# Side-chain changes in a minibinder against YfcL

The binder covered a mostly helical surface of the YfcL protein from Pseudidiomarina, where aromatic and aliphatic side chains lay around two glycines, with acidic residues scattered among them. The binder itself had 78 residues and met this surface with two helices. All structures and binding changes described here were computed predictions, not experimental observations.

Target sequence: MQELEQVFDQAVVDGDDDELFASGYLRGHFDLVVAQLELQDQRAAAAVLPAVQASLDANKHELAPADQQHIADLMAKLARV

Starting binder: NNANPGDSPEVVIAKLRKLRREAKKVAKMAARNIRILKKIRKRMGPGSPRGRKFARHVTPFLKELAKLLEQAKEKAAN

This is the structural model for those sequences.
Amino acid sequence: MQELEQVFDQAVVDGDDDELFASGYLRGHFDLVVAQLELQDQRAAAAVLPAVQASLDANKHELAPADQQHIADLMAKLARV
Amino acid sequence: NNANPGDSPEVVIAKLRKLRREAKKVAKMAARNIRILKKIRKRMGPGSPRGRKFARHVTPFLKELAKLLEQAKEKAAN
């Protein structure tokens, strides 16, 4: 959706290195989840963010706490759109 | 693969066209996201400690997106 893409693009334009890292990491999970849902013909908008959060939870142990916080902040912005 | 055995030929064709359109959207999205992730990787400096950390975390996403892009291209060709 264009509104969600704007959130990601804003972080790339305005963000420092930490925000740039978080935006790229979250974008990777988000796009992978959306692509998987589209190929399974399960494009319910309500399913996207919960699946992204589950994907993040499965992998967040590899991230420093500060990176986890930046990613959580971006997820909160996506959920408000 | 969403076609049911009892569907008429017209319904089967319509479902295949829908799958093809959806696969094209996924391919465009995946290609765009691969380009964006590579740009971010370059901007962070792939030789720097922060850039190496980013590349380590993003490389699995690039591999999975490439696989989905190929799967989407195959479905769009059918």
């Amino acid at each position: 959706m264009q509104e969600l893409e704007q959130v990601f693009d804003q972080a790339v334009v305005d963000g420092d290195d930490d925000e740039l890292f978080a935006s790229g990491y979250l974008r990777g999970h988000f796009d992978l989840v959306v692509a998987q849902l589209e190929l399974q013909d399960q494009r319910a908008a309500a399913a996207v963010l919960p699946a992204v959060q589950a994907s993040l939870d499965a992998n967040k142990h590899e991230l420093a706490p500060a990176d986890q916080q930046h990613i959580a902040d971006l997820m909160a912005k996506l959920a408000r759109v | 693969n969403n076609a049911n055995p009892g569907d008429s030929p017209e319904v089967v064709i319509a479902k295949l066209r829908k799958l093809r359109r959806e696969a094209k959207k996924v391919a465009k999205m995946a290609a765009r996201n691969i380009r964006i992730l590579k740009k971010i990787r370059k901007r962070m400096g792939p030789g720097s400690p922060r850039g190496r950390k980013f590349a380590r975390h993003v490389t699995p996403f690039l591999k999975e997106l490439a696989k989905l892009l190929e799967q989407a291209k195959e479905k769009a060709a059918n």

Each mutant was built on the baseline, the best design up to that point, and every change was made in the binder.

## N33Q, L37P and H57K

The mutant with N to Q at position 33, L to P at position 37 and H to K at position 57 was predicted to bind less tightly than the baseline. It could not be placed reliably on the target. N33 had hydrogen-bonded to target R27 and D31, L37 had covered target G24, and H57 had lain against target F21, Y25, E62 and L63. Proline may have disrupted the first helix, though its effect was not isolated.

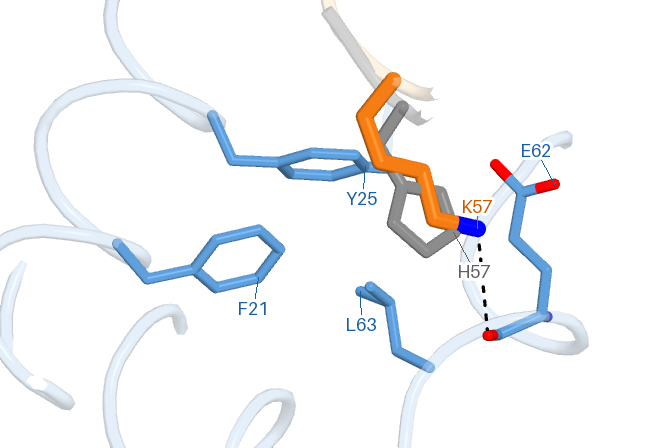
H to K at position 57 near target F21, Y25, E62 and L63, with the old side chain gray, the new one orange and target residues blue. The close-ups each come from a single predicted structure, whose polar contacts are dashed; only those that persist from model to model count as bonds in the text.

## K42E and L62M

K to E at position 42 and L to M at position 62 yielded a binder modelled as equivalent to the baseline. Neither position made a lasting target contact before or after, which probably explained the tolerance. The starting design stayed in place.

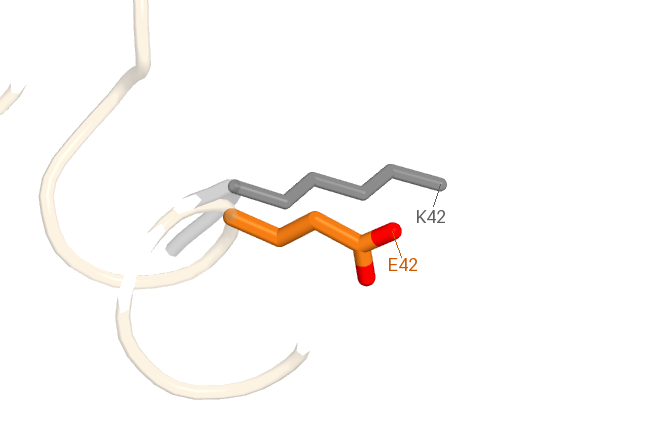
K to E at position 42, with no target residue near enough to draw.

## R32Y and F61Q

R to Y at position 32 with F to Q at position 61 was predicted to enhance affinity. R32 had formed a salt bridge with target E5 but sat near the like-charged target R27. Tyrosine hydrogen-bonded to the same glutamate without that repulsion. F61 had rested on target Y25, G28 and H29, whereas glutamine kept the glycine contact and hydrogen-bonded to the histidine. Both changes entered the baseline.

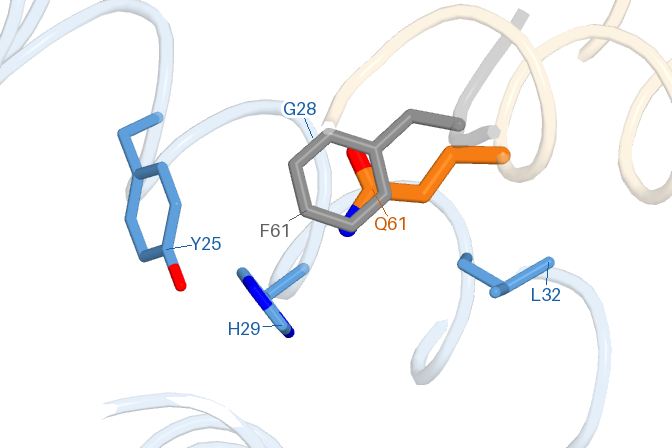
F to Q at position 61, with target Y25, G28, H29 and L32.

## Y32Q, N33H and E64M

Once Y to Q at position 32, N to H at position 33 and E to M at position 64 were in the sequence, predicted affinity was lower. The old residues had touched target E5, D31 and L32, respectively. The mutant's placement was uncertain, so contacts could not identify the cause.

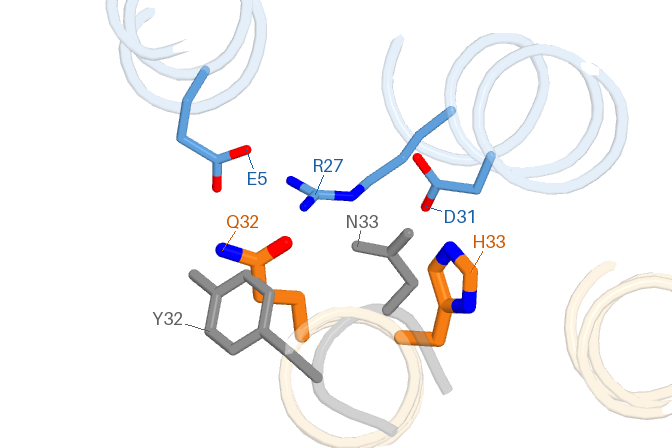
N to H at position 33 and Y to Q at position 32, laid onto the baseline pose beside target E5, R27 and D31.

## Q61F

The complex carrying Q to F at position 61 was computed to be looser than the baseline, and no dependable pose emerged. Phenylalanine could not reproduce the hydrogen bond from Q61 to target H29, a plausible cost. This lone reversal showed that the predictions preferred glutamine with these particular neighbours.

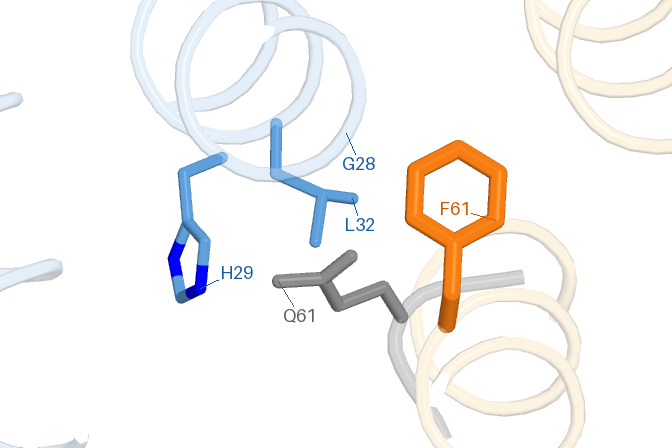
Q to F at position 61, with target G28, H29 and L32.

## Y32F, I36N and L37K

Y to F at position 32, I to N at position 36 and L to K at position 37 yielded a far looser predicted binder, with no settled pose. The hydroxyl that had bonded to target E5 was gone. I36 and L37 had both leaned on target R27, so the mutant may have lost nonpolar packing while bringing two positive charges together.

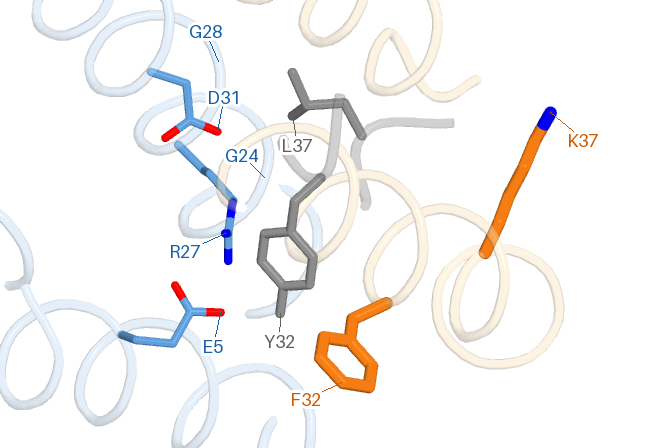
L to K at position 37 and Y to F at position 32, overlaid on the baseline pose with target E5, G24, R27, G28 and D31.

## F54V and Q71W

F to V at position 54 with Q to W at position 71 was predicted to reduce affinity sharply. F54 had covered target F21 and G24, while Q71 had only grazed target L39. The new arrangement was unclear, but valine was probably too short to fill the hollow over a glycine. The bulky tryptophan may also have interfered.

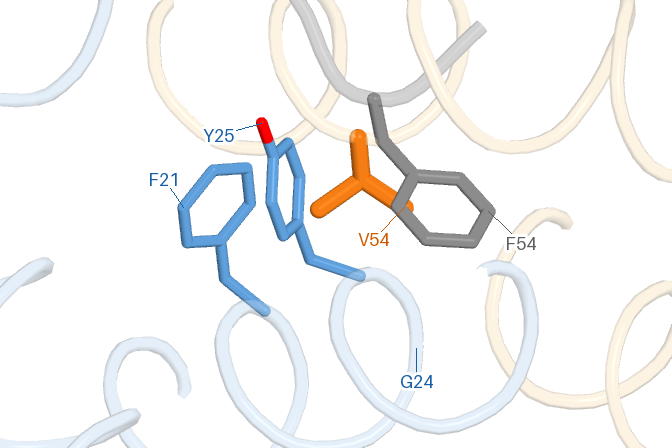
F to V at position 54, with target F21, G24 and Y25.

## K53E, H57W and Q61E

With K to E at position 53, H to W at position 57 and Q to E at position 61, expected affinity was lower. The binder shifted, and W57 lay on target G24 and Y25. Position 53 still touched target F21, but the changed residues gave up a salt bridge to target D67 and hydrogen bonds to target E62 and H29. Two added carboxylates may also have suited this acidic target poorly.

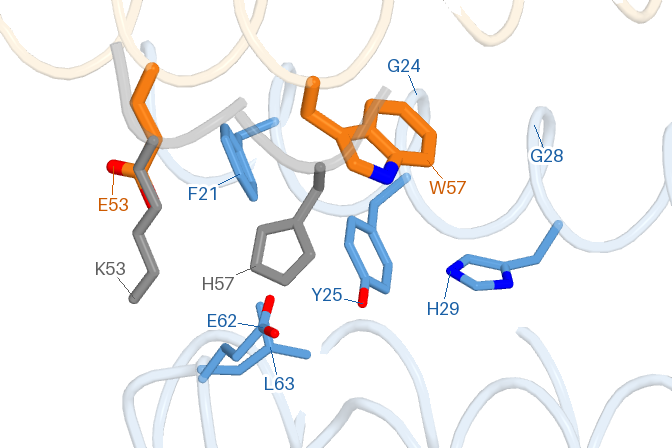
H to W at position 57 and K to E at position 53, with target residues including F21, G24, Y25 and E62.

## M29F, K53W and H57L

The mutant with M to F at position 29, K to W at position 53 and H to L at position 57 was modelled to bind less tightly than the baseline. M29 had sat against target V34 and A35, and K53 and H57 had together supplied polar links to target E62 and D67. Without a trustworthy pose, the loss could not be traced to any one change.

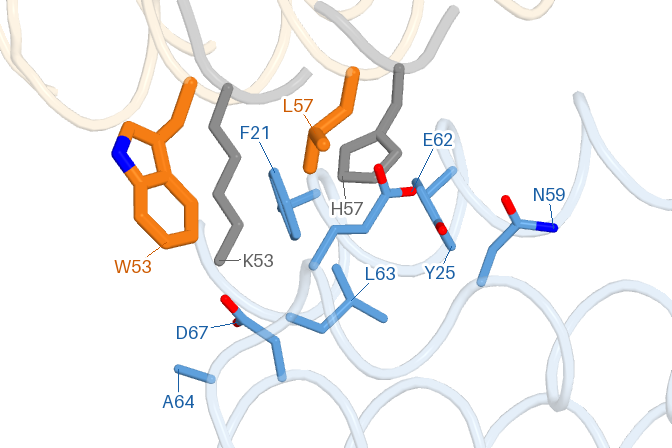
K to W at position 53 and H to L at position 57, with target residues including F21, Y25, E62 and D67.

## N33Q, K53F and Q61F

N to Q at position 33, K to F at position 53 and Q to F at position 61 yielded a tighter predicted binder, which became the baseline. In a shifted pose, position 33 exchanged contact with target D31 for a hydrogen bond to the backbone of target G24. F53 gave up the lysine's salt bridge but spread across target F21, Y25, E62 and L63, and F61 covered target G28 and L32.

Burying more nonpolar surface may have outweighed the lost polar bonds, although no single change could be credited. The change at position 61 had been unfavourable alone, so its value may have depended on its partners, or they compensated for it.

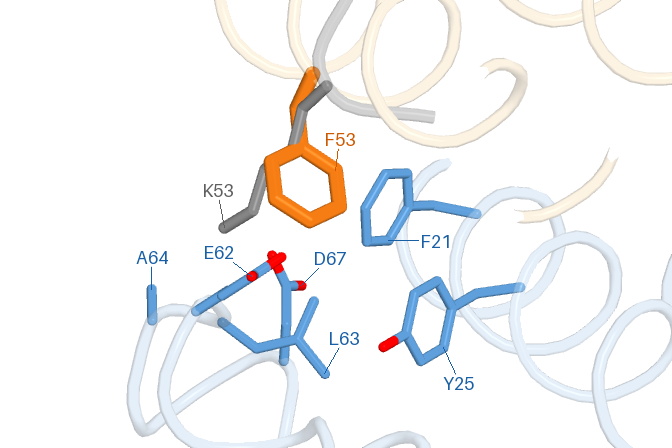
K to F at position 53, with target F21, Y25, E62, L63, A64 and D67.

## Y32R and F54Y

Y to R at position 32 with F to Y at position 54 was predicted to preserve affinity. Arginine gained a salt bridge with target D31 but put its charge beside target R27. Y54 kept the ring's contacts with target F21, G24 and Y25 and added a hydrogen bond to the glycine backbone. Gains and costs may have cancelled, and neither change was kept.

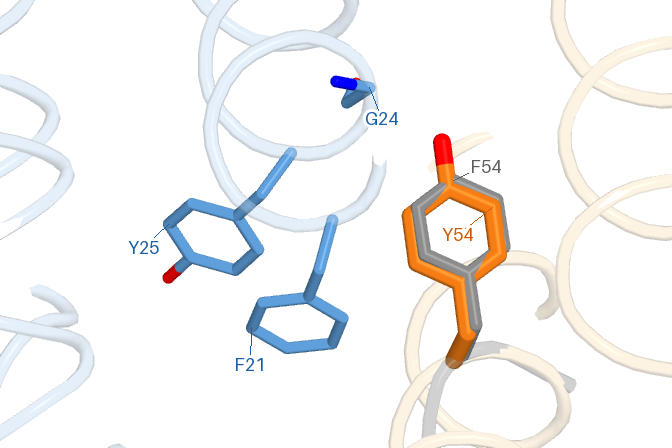
F to Y at position 54, with target F21, G24 and Y25.

## E22F

Once E to F at position 22 was in the sequence, predicted affinity was far higher. Glutamate had packed only against target L39, whereas the ring reached target A35, E38 and L39. The change probably both buried more surface and removed a negative charge from an acidic neighbourhood. Binder K18 also gained a salt bridge with target D41, and binder Y32 a hydrogen bond to target D9. This mutant became the baseline.

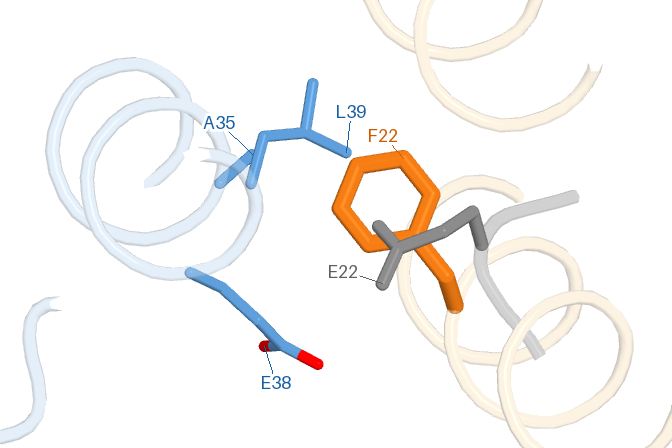
E to F at position 22, with target A35, E38 and L39.

## M44N

The complex with M to N at position 44 was computed to be much looser than the baseline. Methionine had lain across target D17 and L20. Asparagine only hydrogen-bonded to the aspartate, and binder I40 lost contact with target F21. One polar bond was apparently poor compensation for that packing.

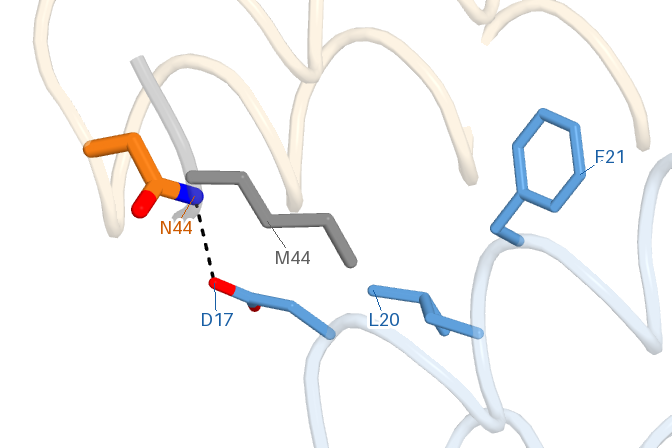
M to N at position 44, with target D17, L20 and F21.

## K25R and F54S

K to R at position 25 and F to S at position 54 yielded a far looser modelled binder. Arginine kept the salt bridge to target E38 and added one to target E5. Serine, however, scarcely reached target F21 and left target G24 and Y25 behind. As with valine earlier, losing the ring was the likely cause, though neither mutant tested it alone.

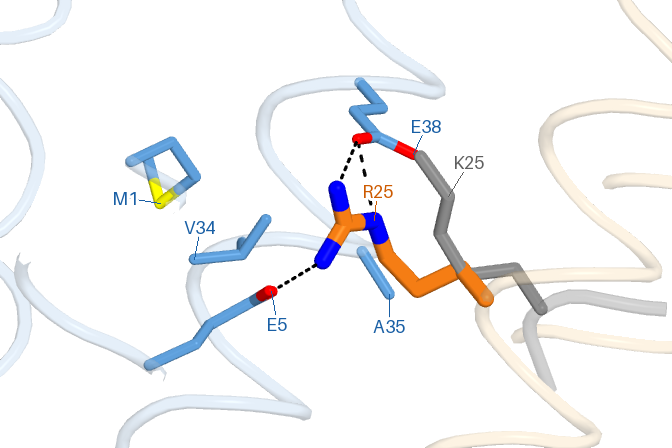
K to R at position 25, with target M1, E5, V34, A35 and E38.

## K39P and A72I

K to P at position 39 with A to I at position 72 was predicted to reduce affinity greatly. K39 had rested on target V12 and L20 and hydrogen-bonded to the valine's backbone, while proline merely brushed the leucine. Lacking an amide hydrogen, proline probably also weakened the helix. Fuller contact between I72 and target L39 did not rescue the mutant.

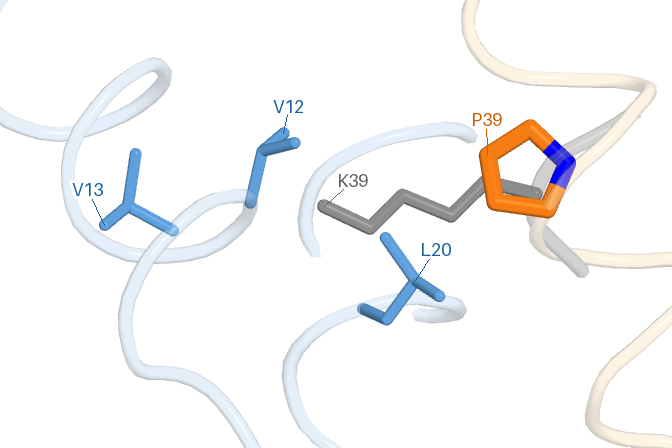
K to P at position 39, with target V12, V13 and L20.

## L68F

With L to F at position 68, expected affinity was essentially unchanged. Leucine already touched target A35, Q36 and L39, and phenylalanine added target L32. The smaller side chain seemed sufficient, and it stayed in the baseline.

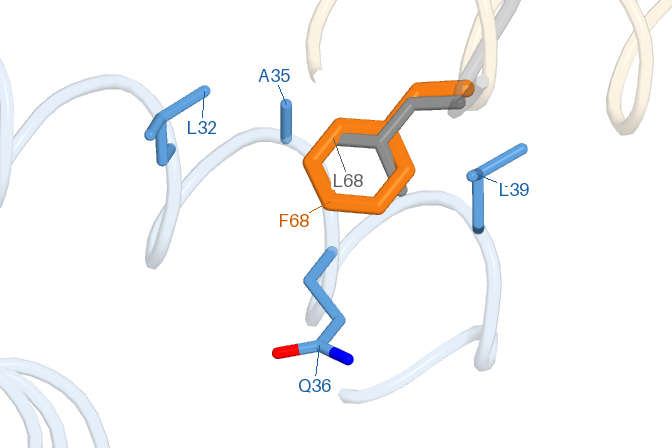
L to F at position 68, with target L32, A35, Q36 and L39.

## F22S, F53W and H57F

The mutant with F to S at position 22, F to W at position 53 and H to F at position 57 was predicted to bind far less tightly than the baseline. Its position on the target was unresolved. Serine presumably forfeited the ring's packing against target A35, E38 and L39, and the two larger rings may have crowded target Y25, which F53 and H57 had both touched.

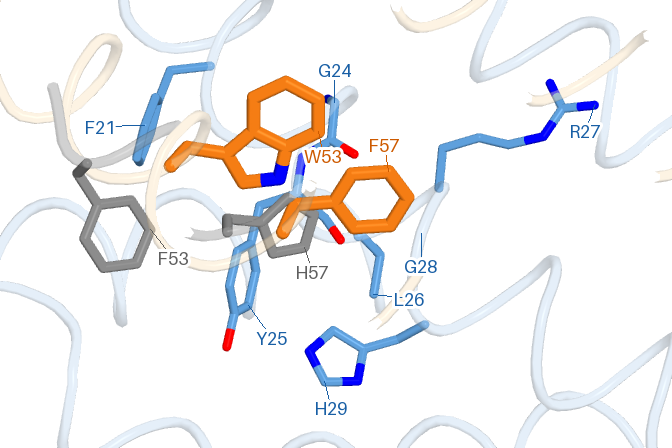
F to W at position 53 and H to F at position 57, laid onto the baseline pose near target residues including F21, G24 and Y25.

## The resulting design

The best design overall carried E to F at position 22, R to Y at position 32, N to Q at position 33 and K to F at position 53. It was predicted to bind far better than the start, through a confidently modelled interface.

Final binder: NNANPGDSPEVVIAKLRKLRRFAKKVAKMAAYQIRILKKIRKRMGPGSPRGRFFARHVTPFLKELAKLLEQAKEKAAN

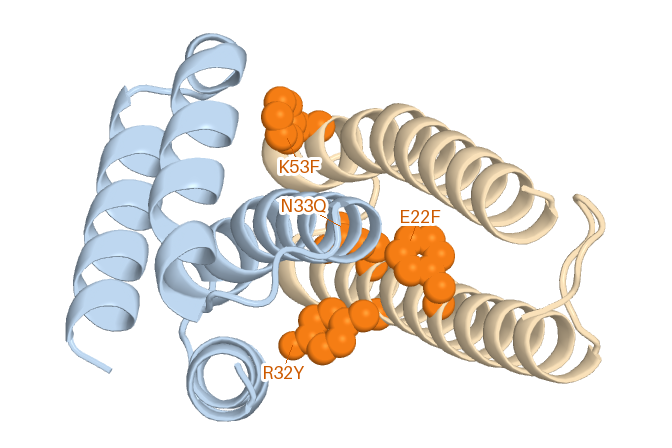
The final complex, with the target pale blue, the binder pale orange and side chains that differ from the start as orange spheres.

## What the predictions favoured

The predictions favoured broad nonpolar coverage. The clearest evidence was for phenylalanine at binder position 22, over target A35, E38 and L39, and methionine at position 44, against target D17 and L20. Combined changes also supported phenylalanine at position 53 and phenylalanine or tyrosine at position 54, around target F21 and Y25. Position 68 accepted leucine or phenylalanine, while the choice at position 61 appeared to depend on context.

Polar contacts accompanied this packing in the best design. Binder Y32, Q33 and K39 supplied hydrogen bonds, and binder K18, K25, R43, R50 and K75 paired with target acids, though their individual worth was not established. The features to avoid, several inferred from combined changes, were proline within the first helix, small side chains at positions 22 and 54, polar replacements for the packing residues at positions 36, 37 and 44, and extra negative charge facing this acidic surface.